# Fitting a minibinder to GrdX

How do you cover a greasy patch that has charges all around it? That is our problem on the bacterial protein GrdX, where a helical surface mixes valine, isoleucine and leucine with aspartate, asparagine and arginine. Burying the hydrocarbon is favorable, but a polar group that loses its water needs a new partner.

Here is the target: MKLITNNPRFSNEKVRNIEVEYYDIEYLDVLKKVRDYVHENWEIVTHPLYGSVKPNETIYRSVVIKKNNELDVASINLISEAVGTFEKFRKNKEVPQWTDRVKDDFSVIDYDLLLNAINRIL

And here is our starting minibinder: SPSPEEIRKMREAARYALQLADGPLFAGLRKVLKRYLAGELNYDELNEEVDKLPAHQKAFMKAMARIQMAQN

A model of the two together, with the target as the first chain:
Amino acid sequence: MKLITNNPRFSNEKVRNIEVEYYDIEYLDVLKKVRDYVHENWEIVTHPLYGSVKPNETIYRSVVIKKNNELDVASINLISEAVGTFEKFRKNKEVPQWTDRVKDDFSVIDYDLLLNAINRIL
Amino acid sequence: SPSPEEIRKMREAARYALQLADGPLFAGLRKVLKRYLAGELNYDELNEEVDKLPAHQKAFMKAMARIQMAQN
């Protein structure tokens, strides 16, 4: 399994037996990387919008995927819908310029919610 | 004492946190948030109960509250 994330809290953390791929990229770019993996026969394990506090405000996204032997149609639909939902929310609204303190708060929430999702599945 | 605006924002933070805090990692926090939203705890009592929670649940709720207070 892989964790695709832009959350720096994962960059030096062990997350069970999951390979962490940290990138200093935007929220949408995380979703697009997950979409690329899905087209290479990776399956989405954690919902790509799981735990979004406010979809137009958070800057962090973390998604767990796993290698499959074939294209997973459910994952294609899921990531396509997630990208579309994100773009719809961002069409009329920019992400606020958060202070470093609030950015850190968003990183804590993303980290804890992803660990909760992993604990429910694994 | 918290202002009426701070009380409103804390209640919103509690609602969002309860929506997201699903699973065994949040069991203590869920109980505290349910009591707060039911009116069994006031603003100060909520903070006292949150401060007693395990570090990750306390950090999660503090983060949710700060994000909500930063709105506007």
């Amino acid at each position: 399994m892989k964790l695709i994330t832009n959350n720096p809290r994962f960059s030096n953390e062990k997350v069970r037996n999951i390979e962490v791929e940290y990138y200093d990229i935007e929220y949408l770019d995380v979703l697009k990387k997950v979409r690329d993996y899905v087209h290479e026969n990776w399956e989405i394990v954690t919902h790509p919008l799981y735990g979004s506090v406010k979809p137009n405000e958070t800057i962090y996204r973390s998604v767990v995927i796993k290698k499959n032997n074939e294209l997973d149609v459910a994952s294609i639909n899921l990531i396509s819908e997630a990208v579309g939902t994100f773009e719809k929310f961002r069409k009329n609204k920019e992400v606020p310029q958060w202070t470093d303190r609030v950015k850190d708060d968003f990183s804590v929430i993303d980290y804890d919610l992803l660990l909760n999702a992993i604990n429910r599945i694994l | 004492s918290p202002s009426p605006e701070e009380i409103r924002k804390m209640r919103e933070a509690a609602r969002y946190a309860l929506q997201l805090a699903d699973g065994p990692l949040f069991a203590g926090l869920r109980k505290v948030l349910k009591r707060y939203l039911a009116g069994e705890l006031n603003y100060d009592e909520l903070n006292e109960e949150v401060d007693k929670l395990p570090a990750h649940q306390k950090a999660f709720m503090k983060a949710m509250a700060r994000i909500q207070m930063a709105q506007n």

Everything we say about structures and binding comes from computational prediction, not measurement.

At the outset, the binder's fourth helix lays Phe60, Ala63, Met64 and Ile67 around the target's Ile109, while a binder loop carrying Asp22, Leu25 and Phe26 sits near the target's Asn116. Each step edits the best design so far, which we call the parent.

## Gly23Met, Leu25Met and Phe60Tyr

The predicted affinity conferred by Gly23Met, Leu25Met and Phe60Tyr trails that of the parent. Binder Phe60 normally rests on the target's Ile109, Asp112 and Leu113, where a hydroxyl may be costly to bury. But the variant has no reliable pose, and we cannot separate the edits.

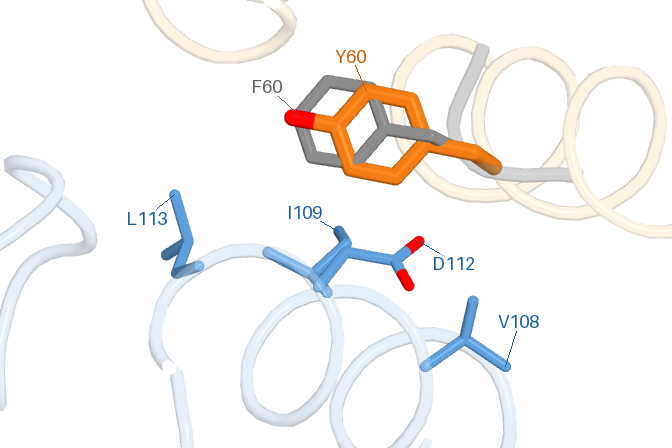
Phe60Tyr near target Ile109, Asp112 and Leu113, with the old side chain gray, the new one orange and target residues blue. Here and below, any dashes link polar atoms that lie close in one sampled model; the text goes by what most predictions agree on, which may be fewer bonds.

## Gln71Met

Due to Gln71Met, the modelled interaction is reinforced. Glutamine hydrogen-bonds to the target's Lys54 and Glu57, whereas methionine merely grazes its Trp98, so the contacts do not explain the gain. We carry Met71 forward.

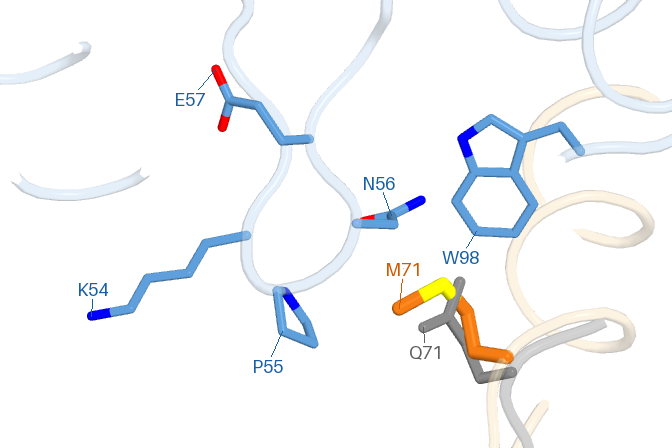
Gln71Met near target Lys54, Glu57 and Trp98.

## Ala63Lys, Gln68Ser and Met71Gln

When Ala63Lys, Gln68Ser and Met71Gln enter the parent, predicted binding declines sharply. No convincing complex emerges. Binder Ala63 nestles against the target's Asp105, Val108 and Ile109, where lysine may not fit, though this step also undoes our previous gain.

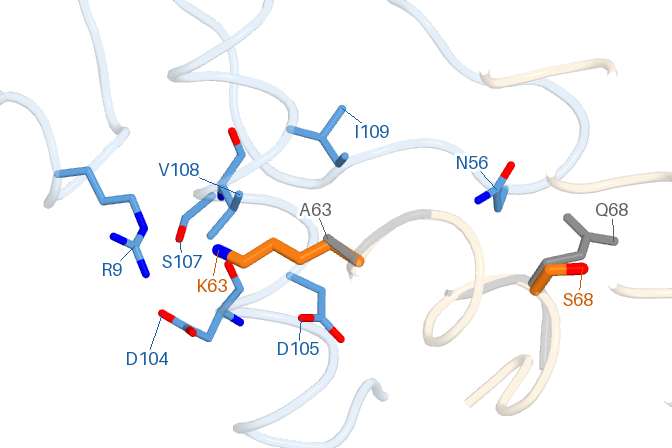
Ala63Lys and Gln68Ser, overlaid on the earlier pose, with target Asn56, Asp105, Val108 and Ile109.

## Arg66Tyr

Computed affinity following Arg66Tyr turns out much lower. The arginine forms a salt bridge with the target's Asp105, which neutral tyrosine cannot replace. That loss may be why the variant cannot be placed with confidence.

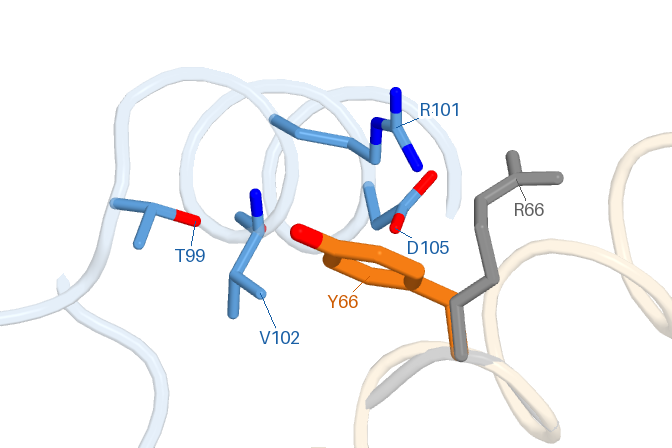
Arg66Tyr, overlaid on the earlier pose, near target Arg101, Val102 and Asp105.

## Asp22Leu

With Asp22Leu, expected affinity falls short of the parent's. The backbone hydrogen bond to the target's Asn116 survives, and leucine leans on its Arg120, but binder Phe26 loses touch with target Asp112 and Leu113. A carboxylate probably suits the arginine's neighborhood better.

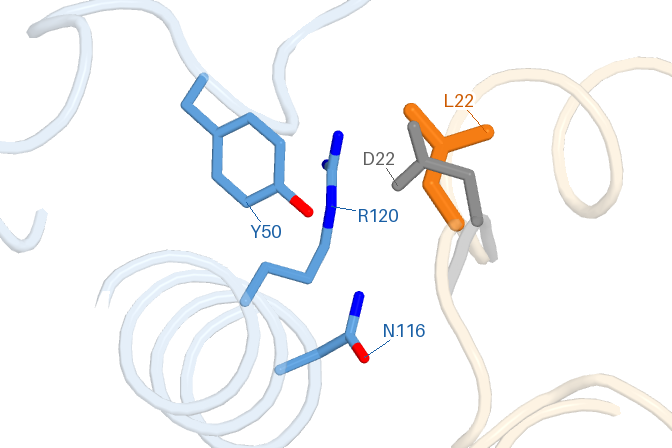
Asp22Leu near target Tyr50, Asn116 and Arg120.

## Met64Ile

Met64Ile undermines the predicted interaction. Methionine lies against the target's Ile109, and with isoleucine the pose becomes uncertain. Both are hydrophobic, so shape may matter: isoleucine branches near the backbone and adapts less readily.

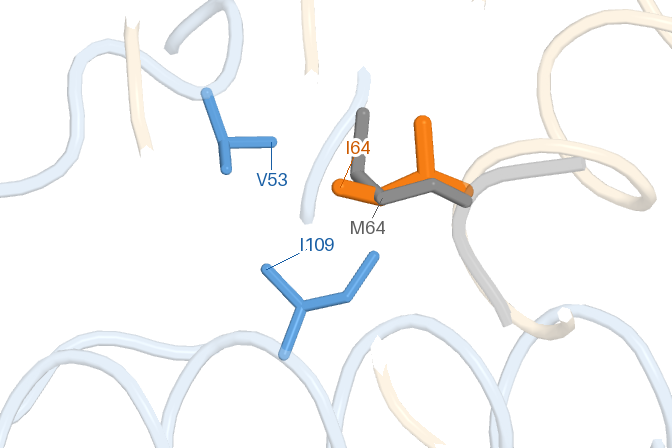
Met64Ile near target Val53 and Ile109.

## Ile67Tyr

When we introduce Ile67Tyr, modelled binding drops steeply. Isoleucine fits against the target's Asp105 and Phe106. A long aromatic side chain plausibly crowds that spot, although we have no dependable pose to confirm it.

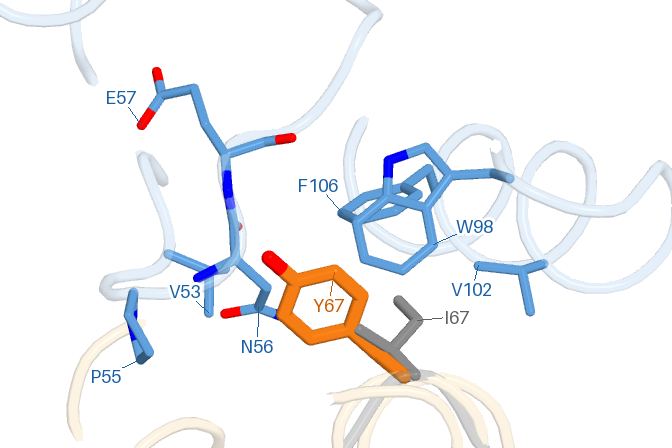
Ile67Tyr, overlaid on the earlier pose, near target Trp98, Val102 and Phe106.

## Met71Asn

Predicted affinity after Met71Asn comes out far lower. Methionine only brushes the target's Trp98, yet asparagine leaves the binder without a settled pose. Methionine now outperforms both amides, hinting at a preference for hydrophobic character, but so light a contact hardly explains the effect.

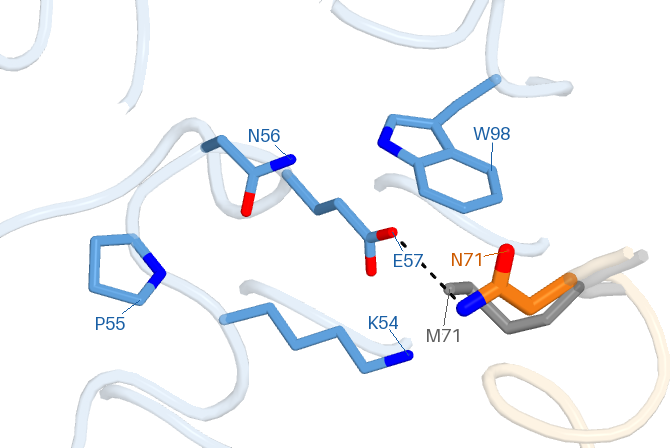
Met71Asn near target Lys54, Glu57 and Trp98.

## Phe60Leu

The computed affinity conferred by Phe60Leu lags far behind the parent's. The ring spans the target's Ile109, Asp112 and Leu113, and without it no trustworthy complex appears. Leucine presumably lacks the breadth to cover this patch.

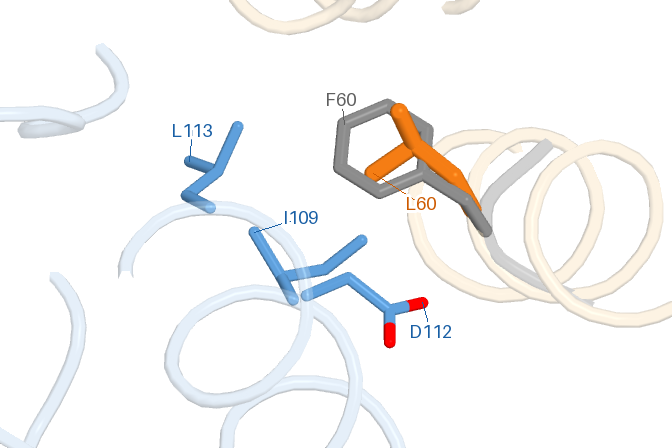
Phe60Leu, overlaid on the earlier pose, near target Ile109, Asp112 and Leu113.

## Leu25Asn

Leu25Asn leaves the predicted strength of the interaction essentially undisturbed. In this parent, leucine rests on the target's Asn116, while asparagine just skims that residue and Asn119. Binder Phe26 loses some packing, and binder Met71 gains contact with target Lys54. Leucine seems to contribute little, and we keep the parent.

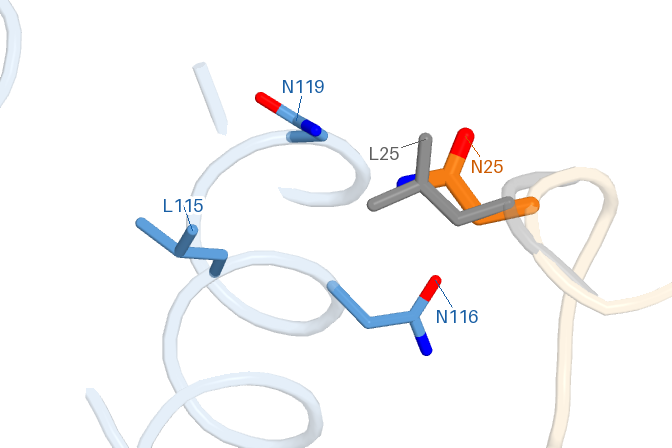
Leu25Asn near target Leu115, Asn116 and Asn119.

## Gly23Asn, Phe26Thr and Met64Ser

When Gly23Asn, Phe26Thr and Met64Ser arrive together, expected binding declines. Binder Phe26 covers the target's Asp112, Leu113 and Asn116, whereas threonine scarcely reaches Asp112, and serine only grazes target Ile109. New contacts, from binder Asn23 to target Asn116 and binder Gln19 to target Ser52, apparently cannot repay the lost packing.

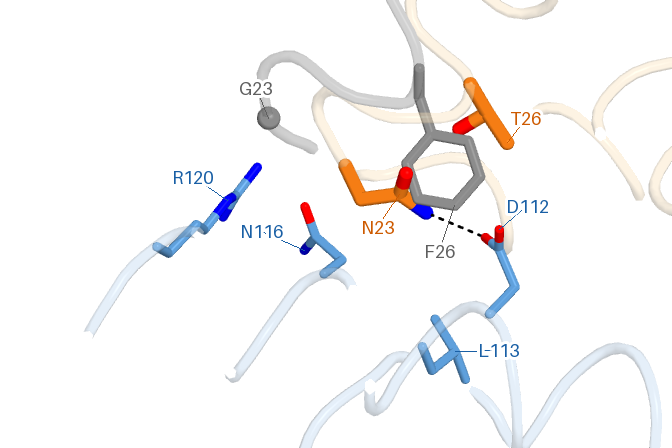
Phe26Thr and Gly23Asn near target Asp112, Leu113, Asn116 and Arg120.

## Asp22Trp, Gly23Gln and Ala63Asn

Modelled affinity following Asp22Trp, Gly23Gln and Ala63Asn turns out much lower. The binder's loop loses a charge and a flexible glycine, and a larger, polar residue replaces the alanine facing target Val108 and Ile109. Any of these could matter, and there is no firm pose to consult.

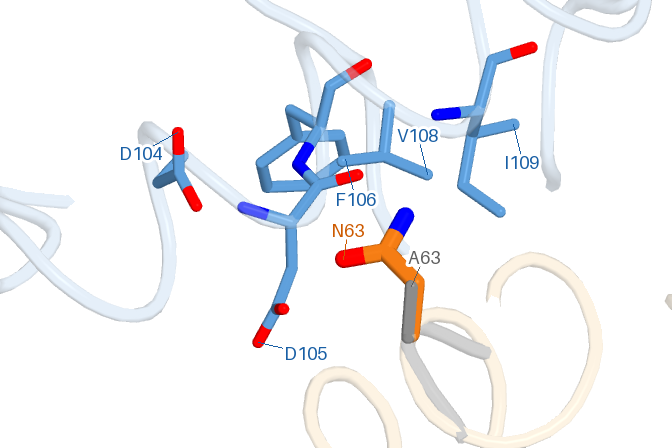
Ala63Asn, overlaid on the earlier pose, near target Asp105, Val108 and Ile109.

## Leu25Tyr

The predicted affinity conferred by Leu25Tyr far exceeds that of the parent. Where leucine meets only the target's Asn116, tyrosine lies across Asp112, Leu115 and Asn116 and hydrogen-bonds to that aspartate. This looks like a good answer to a mixed surface: a ring to bury hydrocarbon and a hydroxyl to partner the charge. Tyr25 joins the parent.

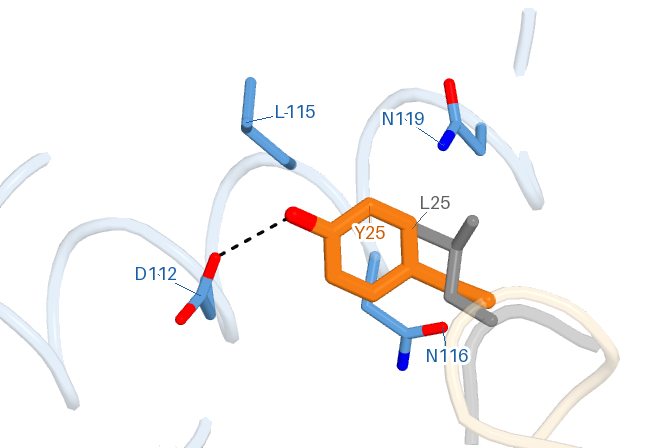
Leu25Tyr near target Asp112, Leu115 and Asn116.

## Ala59Arg, Ile67Val and Gln68Glu

Together, Ala59Arg, Ile67Val and Gln68Glu reinforce the computed interaction. Alanine hardly reaches the target's Val108, but arginine presses against it and forms a salt bridge with target Asp112. Valine keeps isoleucine's contacts and adds target Ile109. Glutamate gives up a faint touch on target Lys54, and binder Asp22 loses its backbone hydrogen bond to target Asn116.

The salt bridge is a tempting explanation, but no edit is tested alone. All three go forward.

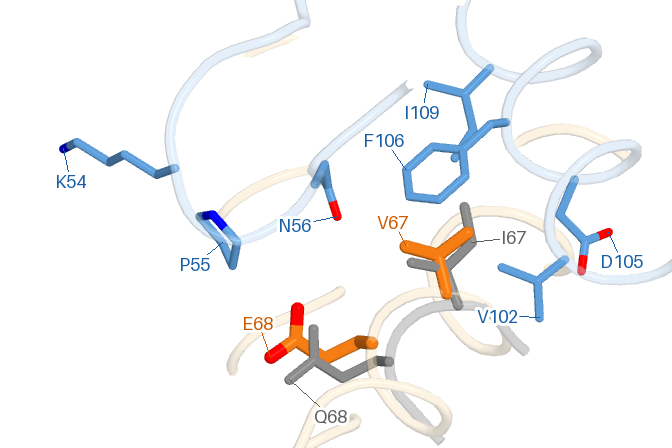
Ile67Val and Gln68Glu with target Lys54, Asp105, Phe106 and Ile109.

## Tyr25His, Ala63Val and Arg66Leu

When Tyr25His, Ala63Val and Arg66Leu are introduced, predicted binding falls a long way. Histidine loses the hydrogen bond to the target's Asp112, and leucine trades the salt bridge with target Asp105 for contact with Val102. Valine meets target Phe106 in place of Val108, and the whole binder shifts, so the blame may be shared.

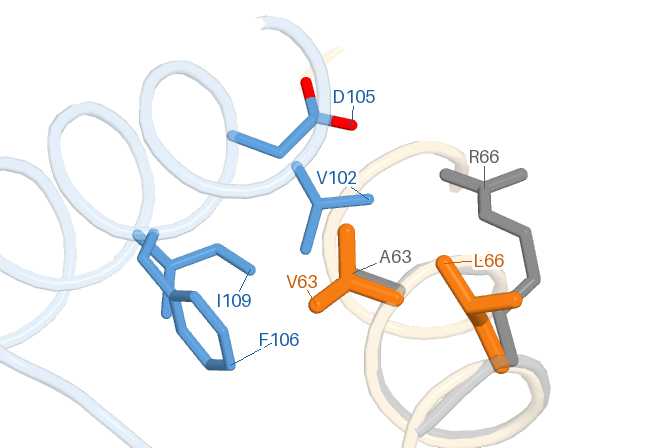
Ala63Val and Arg66Leu near target Val102, Asp105, Phe106 and Ile109, with the old binder overlaid on the new pose.

## Tyr25Arg

Expected affinity following Tyr25Arg is lower. Arginine forms a salt bridge with the target's Asp112 and still touches its Asn116, but no longer covers its Leu115. Pairing the charge seems not to make up for the ring.

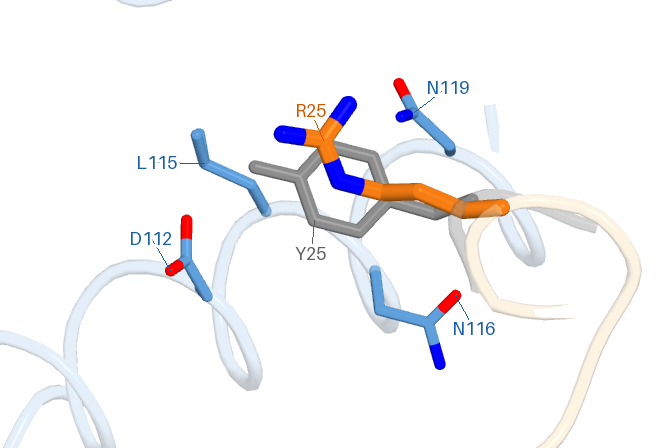
Tyr25Arg near target Asp112, Leu115 and Asn116.

## Tyr25Phe

With Tyr25Phe, modelled affinity trails the parent's. The ring stays on the target's Leu115 and Asn116, but the hydrogen bond is gone, and both this residue and binder Phe60 lose contact with target Asp112. Since only the hydroxyl differs, we can infer that it contributes.

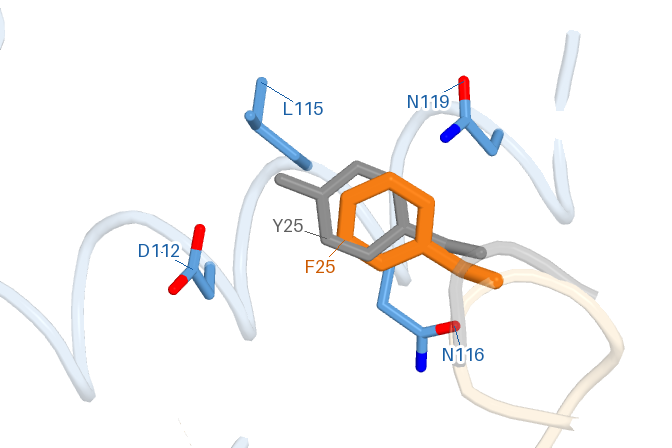
Tyr25Phe near target Asp112, Leu115 and Asn116.

## What GrdX wants from a binder

Our best design carries Leu25Tyr, Ala59Arg, Ile67Val, Gln68Glu and Gln71Met. It is predicted to bind far better than the start, with a confidently modelled interface.

Here is its sequence: SPSPEEIRKMREAARYALQLADGPYFAGLRKVLKRYLAGELNYDELNEEVDKLPAHQKRFMKAMARVEMAMN

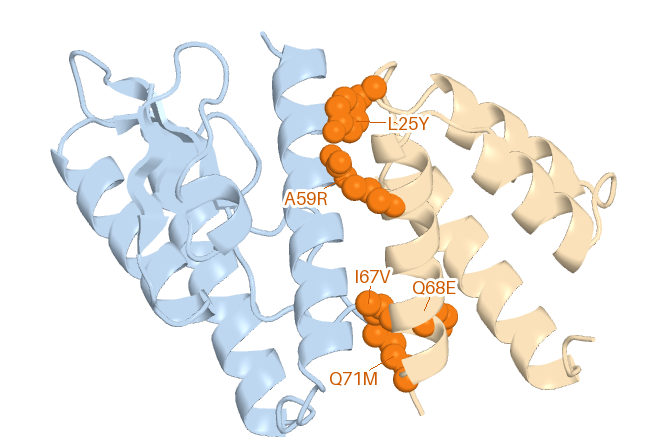
The final complex, with the target pale blue, the binder pale orange and side chains that differ from the start as orange spheres.

The predictions favor a closely fitted hydrophobic center. On the binder, that means broad Phe60, flexible Met64 and compact Val67 around the target's Ile109, with Leu20 and Phe26 covering its Leu113. Binder position 63 probably needs to stay small, although its replacements always come with other edits.

Around that center, they favor partners for the target's charges: binder Arg66 for target Asp105, binder Asp22 for target Arg120, and binder Tyr25, perhaps helped by Arg59, for target Asp112. That tyrosine appears to need both its ring and its hydroxyl. Methionine is preferred at binder position 71, for reasons the contacts leave open.

They disfavor shrinking the binder's ring at 60, branching near the backbone at 64, aromatic bulk at 67, amides at 71, and swapping the charges at 22 and 66 for hydrophobic side chains.